The target was a CarD-like/TRCF RNAP-interacting domain-containing protein.

Target sequence: MNIGDVIIYGRHGICKVTGLQDMSVDETTRPYYVLKPVYNTGATVYVSAVSDSKKTEIRKLLSTDEIFSLVKKMSGKNFIWNKDNRKRKELYSQIIADGNHTELINMIKTLQCHKKELKEVNKNNKLQISDEDFLKGAEKTLCEEFAYVLKINREEVMPFIFEHSF

Starting minibinder sequence: MSRRSLRRRLLDALRELLAQLDDLSREVDASADGVRYERDADGDASLSVTLDEDTTVVMYAPPNVKTAASVLRFFEAVLDDQGIDEDDQ

The two are predicted to dock like this:
């Protein structure tokens, strides 16, 4: 991690590494990276710069070419609704934790398609709360990365994905 | 609210929050008065502080920061970095 890098840091999303600050804790001075979330300008995240295990949770952003390649590979409808709520929660939790873009997009497409099917039966039908939370979280994560890399508005990302992957 | 008052309010809120917790090393998610202490199942601890309606600071504590005293000292260091200092004593 270097000052000036743009990275994805866990739940904080896309962050810019803006500095390295020495902080005195218990009379001991230790260096911390200062992260600024791009889409939460009021937040500041301090991460220990001393290597003790957590740098593997930092993820690089895709390039523009990688995004287009990924979206092109996702062309077609390949979703399967798992009716077992417990297995679905386990799967989606793992997909979000892994951060694999292909699995994340497939999950979003599955959830959106199922949501549409529910509303075709009855316009008042809704996803279960946990499924809606997974969908919103996954869309937020993906939209931030794609919007940042493609230099478009976050609300333009899902239309871009659906137009190029169906 | 003055900066001295804000620092005191946040430190008092954190002290009270930590006093309500039996074991800071276990999984927990607790908040009060603009501060939030969280330790997840993997043992990663974070402290979130709302400085004003639009400003929130999140800090990830090193693994060895597990006592109320060490959490408070870490929090003080972050407040100092954010320019929320005590007056000269």
């Amino acid at each position: 991690m270097n000052i000036g890098d743009v990275i994805i840091y866990g739940r904080h999303g896309i962050c810019k590494v803006t500095g390295l600050q020495d902080m005195s804790v218990d009379e001991t001075t230790r260096p911390y990276y200062v992260l600024k979330p791009v889409y939460n300008t009021g937040a500041t995240v301090y991460v220990s710069a001393v290597s003790d295990s957590k740098k593997t949770e930092i993820r690089k952003l895709l390039s523009t070419d990688e995004i287009f390649s990924l979206v092109k590979k996702m062309s077609g409808k390949n979703f399967i609704w798992n009716k077992d709520n417990r297995k679905r929660k386990e799967l989606y939790s793992q997909i979000i934790a892994d951060g694999n873009h292909t699995e994340l997009i497939n999950m979003i497409k599955t959830l959106q398609c199922h949501k549409k099917e529910l509303k075709e039966v009855n316009k008042n039908n809704k996803l279960q709360i946990s499924d809606e939370d997974f969908l919103k979280g996954a869309e937020k994560t993906l939209c931030e990365e794609f919007a940042y890399v493609l230099k478009i508005n976050r609300e333009e990302v899902m239309p871009f994905i659906f137009e190029h992957s169906f | 609210m003055s900066r001295r008052s804000l620092r005191r309010r946040l430190l008092d809120a954190l002290r009270e929050l930590l006093a309500q917790l039996d074991d800071l090393s276990r999984e927990v998610d607790a908040s009060a008065d603009g501060v939030r202490y969280e330790r997840d199942a993997d043992g990663d601890a974070s402290l979130s502080v709302t400085l004003d309606e639009d400003t929130t600071v999140v800090m990830y504590a090193p693994p060895n920061v597990k006592t109320a005293a060490s959490v408070l000292r870490f929090f003080e260091a972050v407040l100092d970095d954010q320019g929320i200092d005590e007056d000269d004593q």

All structures and mutational effects described here came from computational predictions rather than measurements.

The first mutant, A69E, was predicted to be neutral, so the starting design remained the baseline. A69, in the binder's second helix, had no consistent contact with the target, and the glutamate version could not be placed reliably.

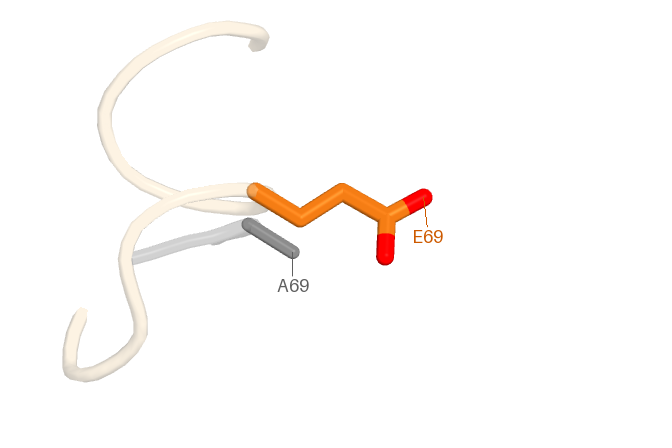
A69E, with no target residue near enough to draw; close-ups show old side chains in gray, new ones in orange and target residues in blue. These views use one predicted model apiece and draw its polar contacts as dashes; some don't hold up in repeat predictions, and the text doesn't count them.

D54G ranked level with the baseline and was not kept. Aspartate and glycine alike only grazed target G42 from this binder loop, suggesting that the side chain contributed little. Binder D42 gained a contact with target K55, to no evident benefit.

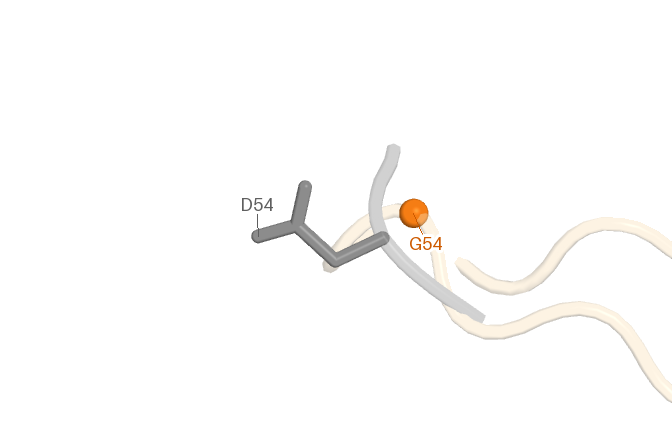
D54G, with no target residue in drawing range.

The combination of D44E, T55A, P62I and V78T ranked lower and was dropped. Binder D44, in strand 3, had formed a salt bridge with target K54, while T55 in strand 4 had only brushed target G42. Loop residue P62 had rested on target Y32, and V78 in helix 2 on target M23 and Y46. A polar threonine may have suited that greasy patch poorly, but without a reliable pose no single mutation could be blamed.

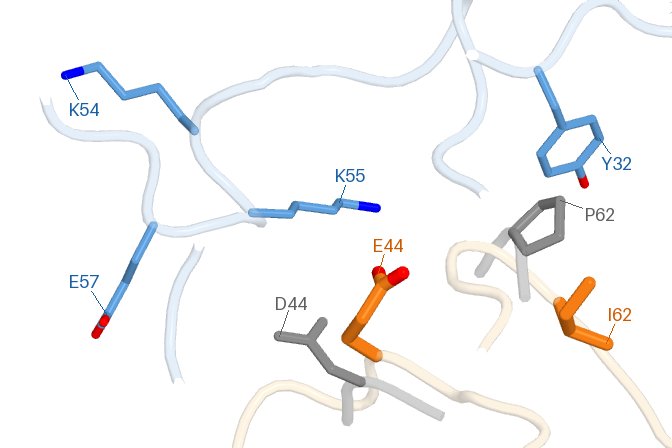
D44E and P62I with target Y32, K54, K55 and E57.

With D44E, T55S, P62A and F74H, predicted affinity fell, and the baseline stood. Binder F74, in helix 2, had lain against target V25 and Y32, a hydrophobic surface that the more polar histidine might cover less well. The placement was uncertain, however, and the other mutations could also have contributed.

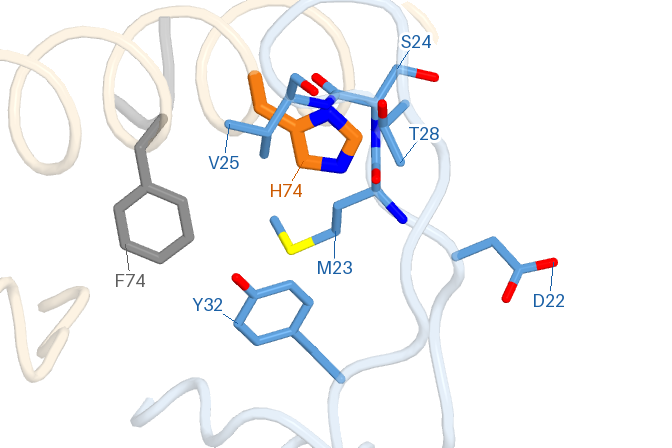
F74H overlaid on the earlier pose, with target M23, V25 and Y32 among its neighbors.

R73M left predicted affinity about the same and was set aside. The arginine in binder helix 2 had skimmed target residues S24 to E27, whereas methionine settled against V25 and D26. Closer packing here was apparently not enough.

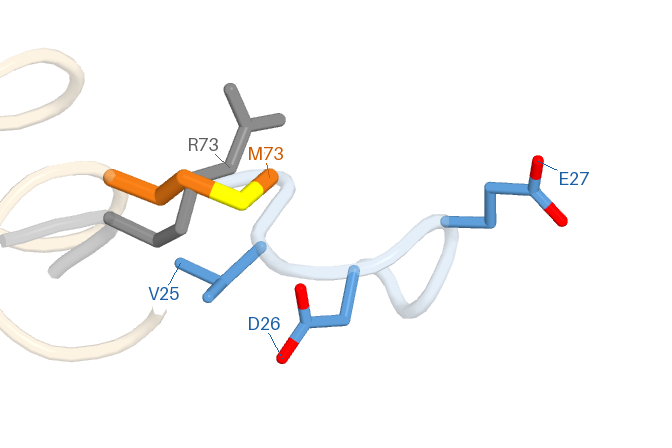
R73M beside target V25, D26 and E27.

A mutant carrying T56D, Y60F, F74Y and Q82E was predicted to bind more weakly and was discarded. Binder T56 and Y60, in strand 4, had made backbone hydrogen bonds to the target, T56 with G42 and T44, and Y60 with Y46. Y60 had also packed against target Y9, H12 and V45 and hydrogen-bonded to R11 and H12, while Q82 in helix 2 had bonded to target Y46. Aspartate is a poor strand former, and F74Y added a hydroxyl at a hydrophobic contact, but no dependable pose emerged to test either explanation.

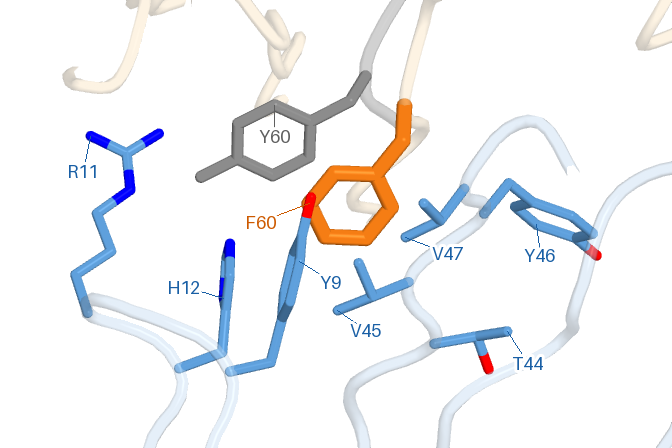
Y60F superimposed on the earlier pose, near target Y9, R11, H12 and V45.

For Y60L, the ranking hardly moved, and tyrosine stayed. Leucine preserved the backbone pairing with target Y46 and the packing on Y9, but lost the contacts with R11, H12 and V45. This suggested that the backbone pairing mattered more than the tyrosine's additional interactions.

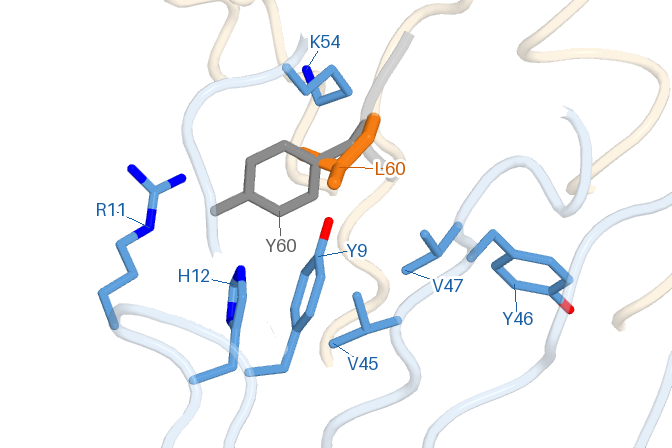
Y60L with target residues including Y9, R11, H12 and Y46.

V57P was predicted to be neutral and was not adopted. The valine in binder strand 4 had leaned on target T44 and Y46. Proline usually disrupts strands, and this mutant had no trustworthy pose, so the unchanged ranking was weak evidence of tolerance.

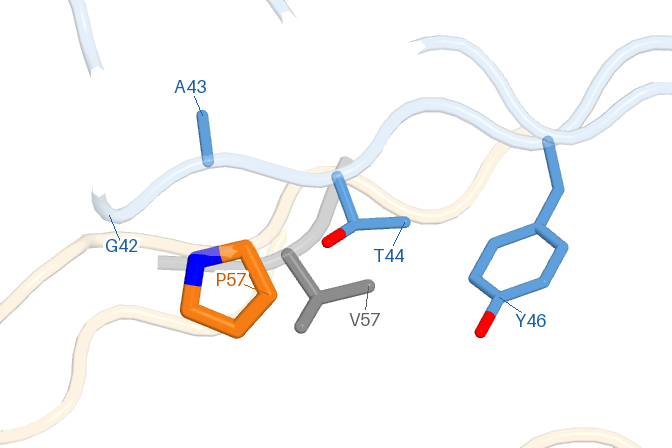
V57P laid onto the earlier pose, beside target G42, A43, T44 and Y46.

Together, D44K, D54P, M59Y and V78M ranked alongside the baseline, which was retained. They reversed the charge facing target K54, stiffened a binder loop and enlarged two side chains that had touched target Y46, including M59 in strand 4. With the pose unresolved, contacts could not explain the result.

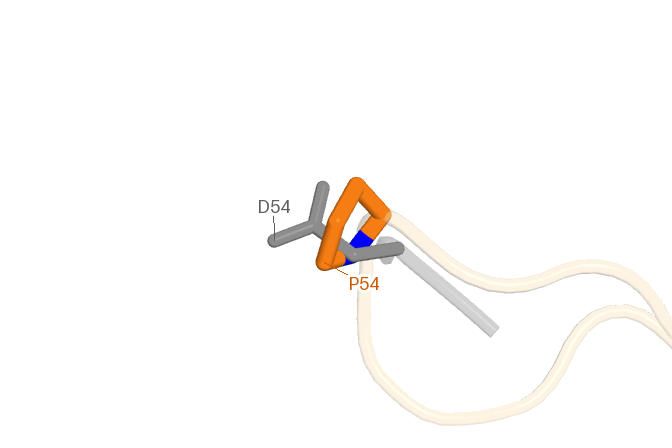
D54P overlaid on the earlier pose, with no target residue close enough to show.

The pair D44F and F74Y was inferior by the score and went no further. It removed the acid that had paired with target K54 and again put a hydroxyl near target V25 and Y32. Either could have been costly, and the modelled placement was too uncertain to tell.

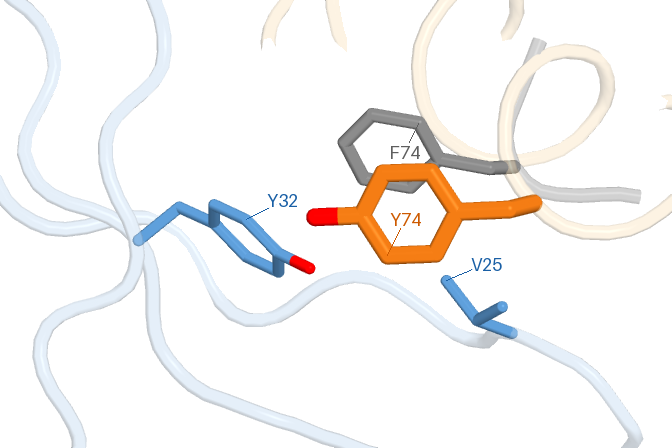
F74Y on the earlier pose, next to target V25 and Y32.

N64S ranked higher and became the baseline. The asparagine in this binder loop had no stable partner, while serine came lightly against target D26 and R30. Binder P62 also moved its packing from target Y32 to R30. The smaller side chain may have let the loop settle differently, although such faint contacts hardly accounted for the gain.

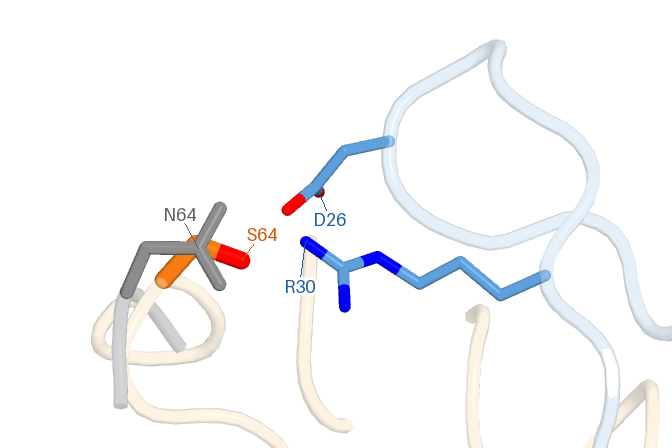
N64S near target D26 and R30.

Adding D44Q and T55R made predicted affinity rise sharply, and both were carried forward. In the baseline, binder D44 had packed against target K54 and K55; glutamine merely brushed K55. Arginine at binder position 55 grazed target G42, as threonine had. Elsewhere, binder M59 regained packing on target Y46, and D81 in helix 2 gained a hydrogen bond to target Q21. The benefit may therefore have been indirect, and it could not be assigned to either mutation.

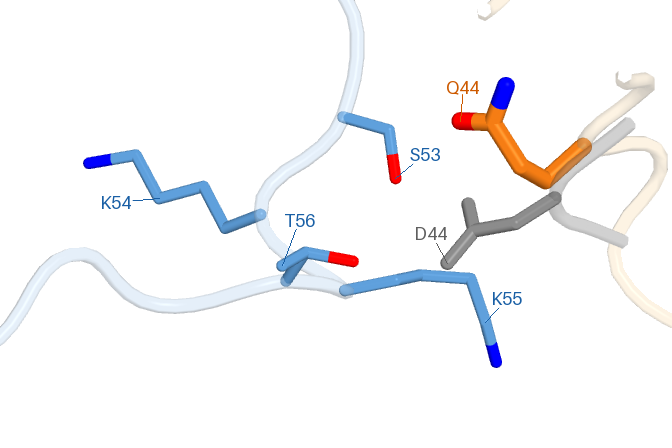
D44Q beside target S53, K54, K55 and T56.

V58T was predicted to be deleterious and was rejected. In binder strand 4, threonine kept valine's packing on target H12 and its backbone bonds to T44 and Y46. The differences lay elsewhere: binder D40 and Q44 engaged target K54, while binder D42 left target K55 and binder R73 lost a salt bridge with target D26. Nothing at the mutated site itself explained the decline.

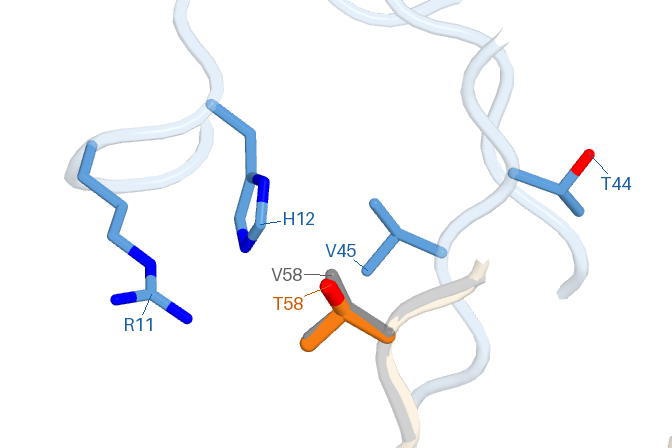
V58T with target R11, H12, T44 and V45.

The double mutant of D40Y and V78Y ranked far lower, leaving the baseline in place. Binder position 40, in strand 2, went from no lasting contact to packing and hydrogen bonding with target R11. Y78 still touched target Y46 but no longer M23, which binder F74 now contacted. Binder D81 lost both its packing and its hydrogen bond with target Y46. The bulky ring at 78 may have crowded this patch, though its effect was not isolated.

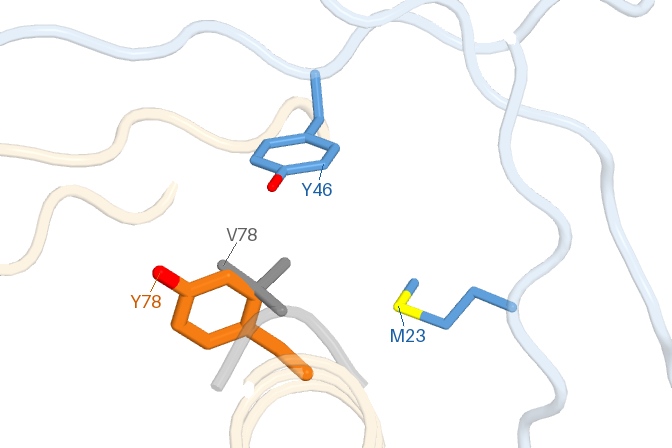
V78Y against target M23 and Y46.

With S46E, V58T, R73E and F74L, the binder was predicted to bind more tightly, and this mutant became the baseline. Position 46 in binder strand 3, previously without a steady partner, formed a salt bridge with target R11. Binder T58 kept its backbone bonds and added packing on target V45. L74 reached target M23 as well as V25 and Y32, consistent with a flexible aliphatic chain fitting that surface.

Binder E73 traded arginine's salt bridge with target D26 for packing on V25 and a hydrogen bond to the D26 backbone, despite the neighboring like charges. Binder S70 also bonded to target D26 and Y60 reached target V47, while D81 lost its bond to target Q21. Since V58T had ranked lower alone, it either depended on the new context or was outweighed by the other mutations.

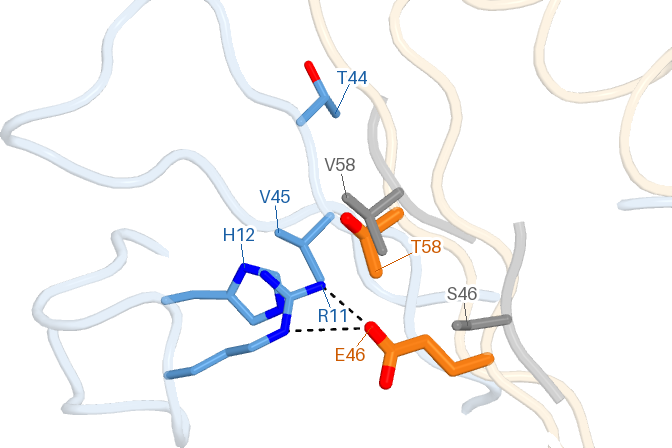
V58T and S46E with target R11, H12, T44 and V45.

D54T was predicted to make little difference and was not retained. Like aspartate, threonine only skimmed target G42, and new packing between binder Q44 and target K55 brought no clear advantage.

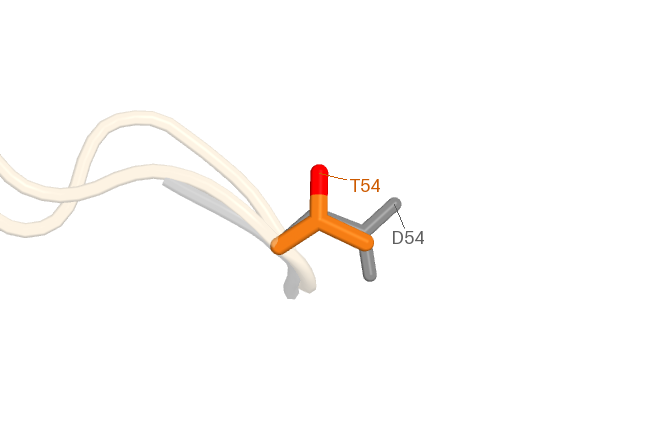
D54T, with no target residue near enough to appear.

The best design overall carried D44Q, S46E, T55R, V58T, N64S, R73E and F74L. It ranked far above the starting design and had a confidently predicted interface.

Final sequence: MSRRSLRRRLLDALRELLAQLDDLSREVDASADGVRYERDADGQAELSVTLDEDRTVTMYAPPSVKTAASVLELFEAVLDDQGIDEDDQ

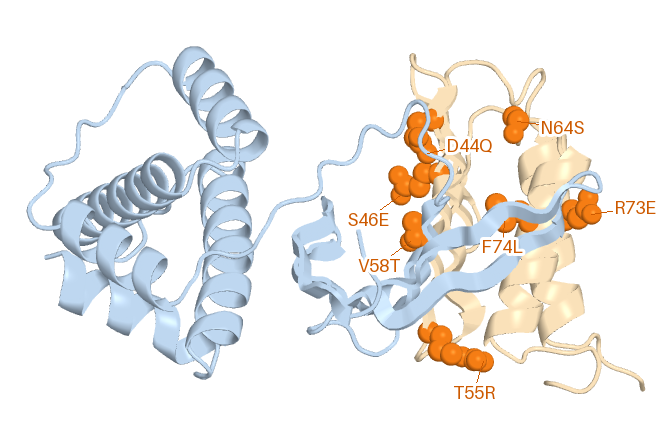
The final complex, with the target in pale blue, the binder in pale orange and the changed side chains as orange spheres.

Taken together, the predictions favored a binder strand whose positions 56, 58 and 60 paired through the backbone with the target stretch from G42 to S48. Tyrosine at 60 covered target Y9, H12, V45 and V47, although leucine ranked similarly when tried, and V57 and M59 provided nonpolar packing on target Y46. On binder helix 2, the favored design used modestly sized hydrophobic residues, L74, A77 and V78, against target M23, V25, Y32 and Y46, with polar D81 and Q82 hydrogen-bonding to Y46. At the edges, binder acids at 46 and 42 met target R11 and K55. Serine at 64 was favored on its own, and glutamine at 44 with arginine at 55 as a pair.

The predictions gave reason to avoid histidine or tyrosine at binder position 74, threonine or tyrosine at 78, and glutamate or phenylalanine at 44, though each was tested only alongside other mutations. Threonine at 58 was disfavored as a lone change, and substitutions at 54 and 69 offered no predicted gain.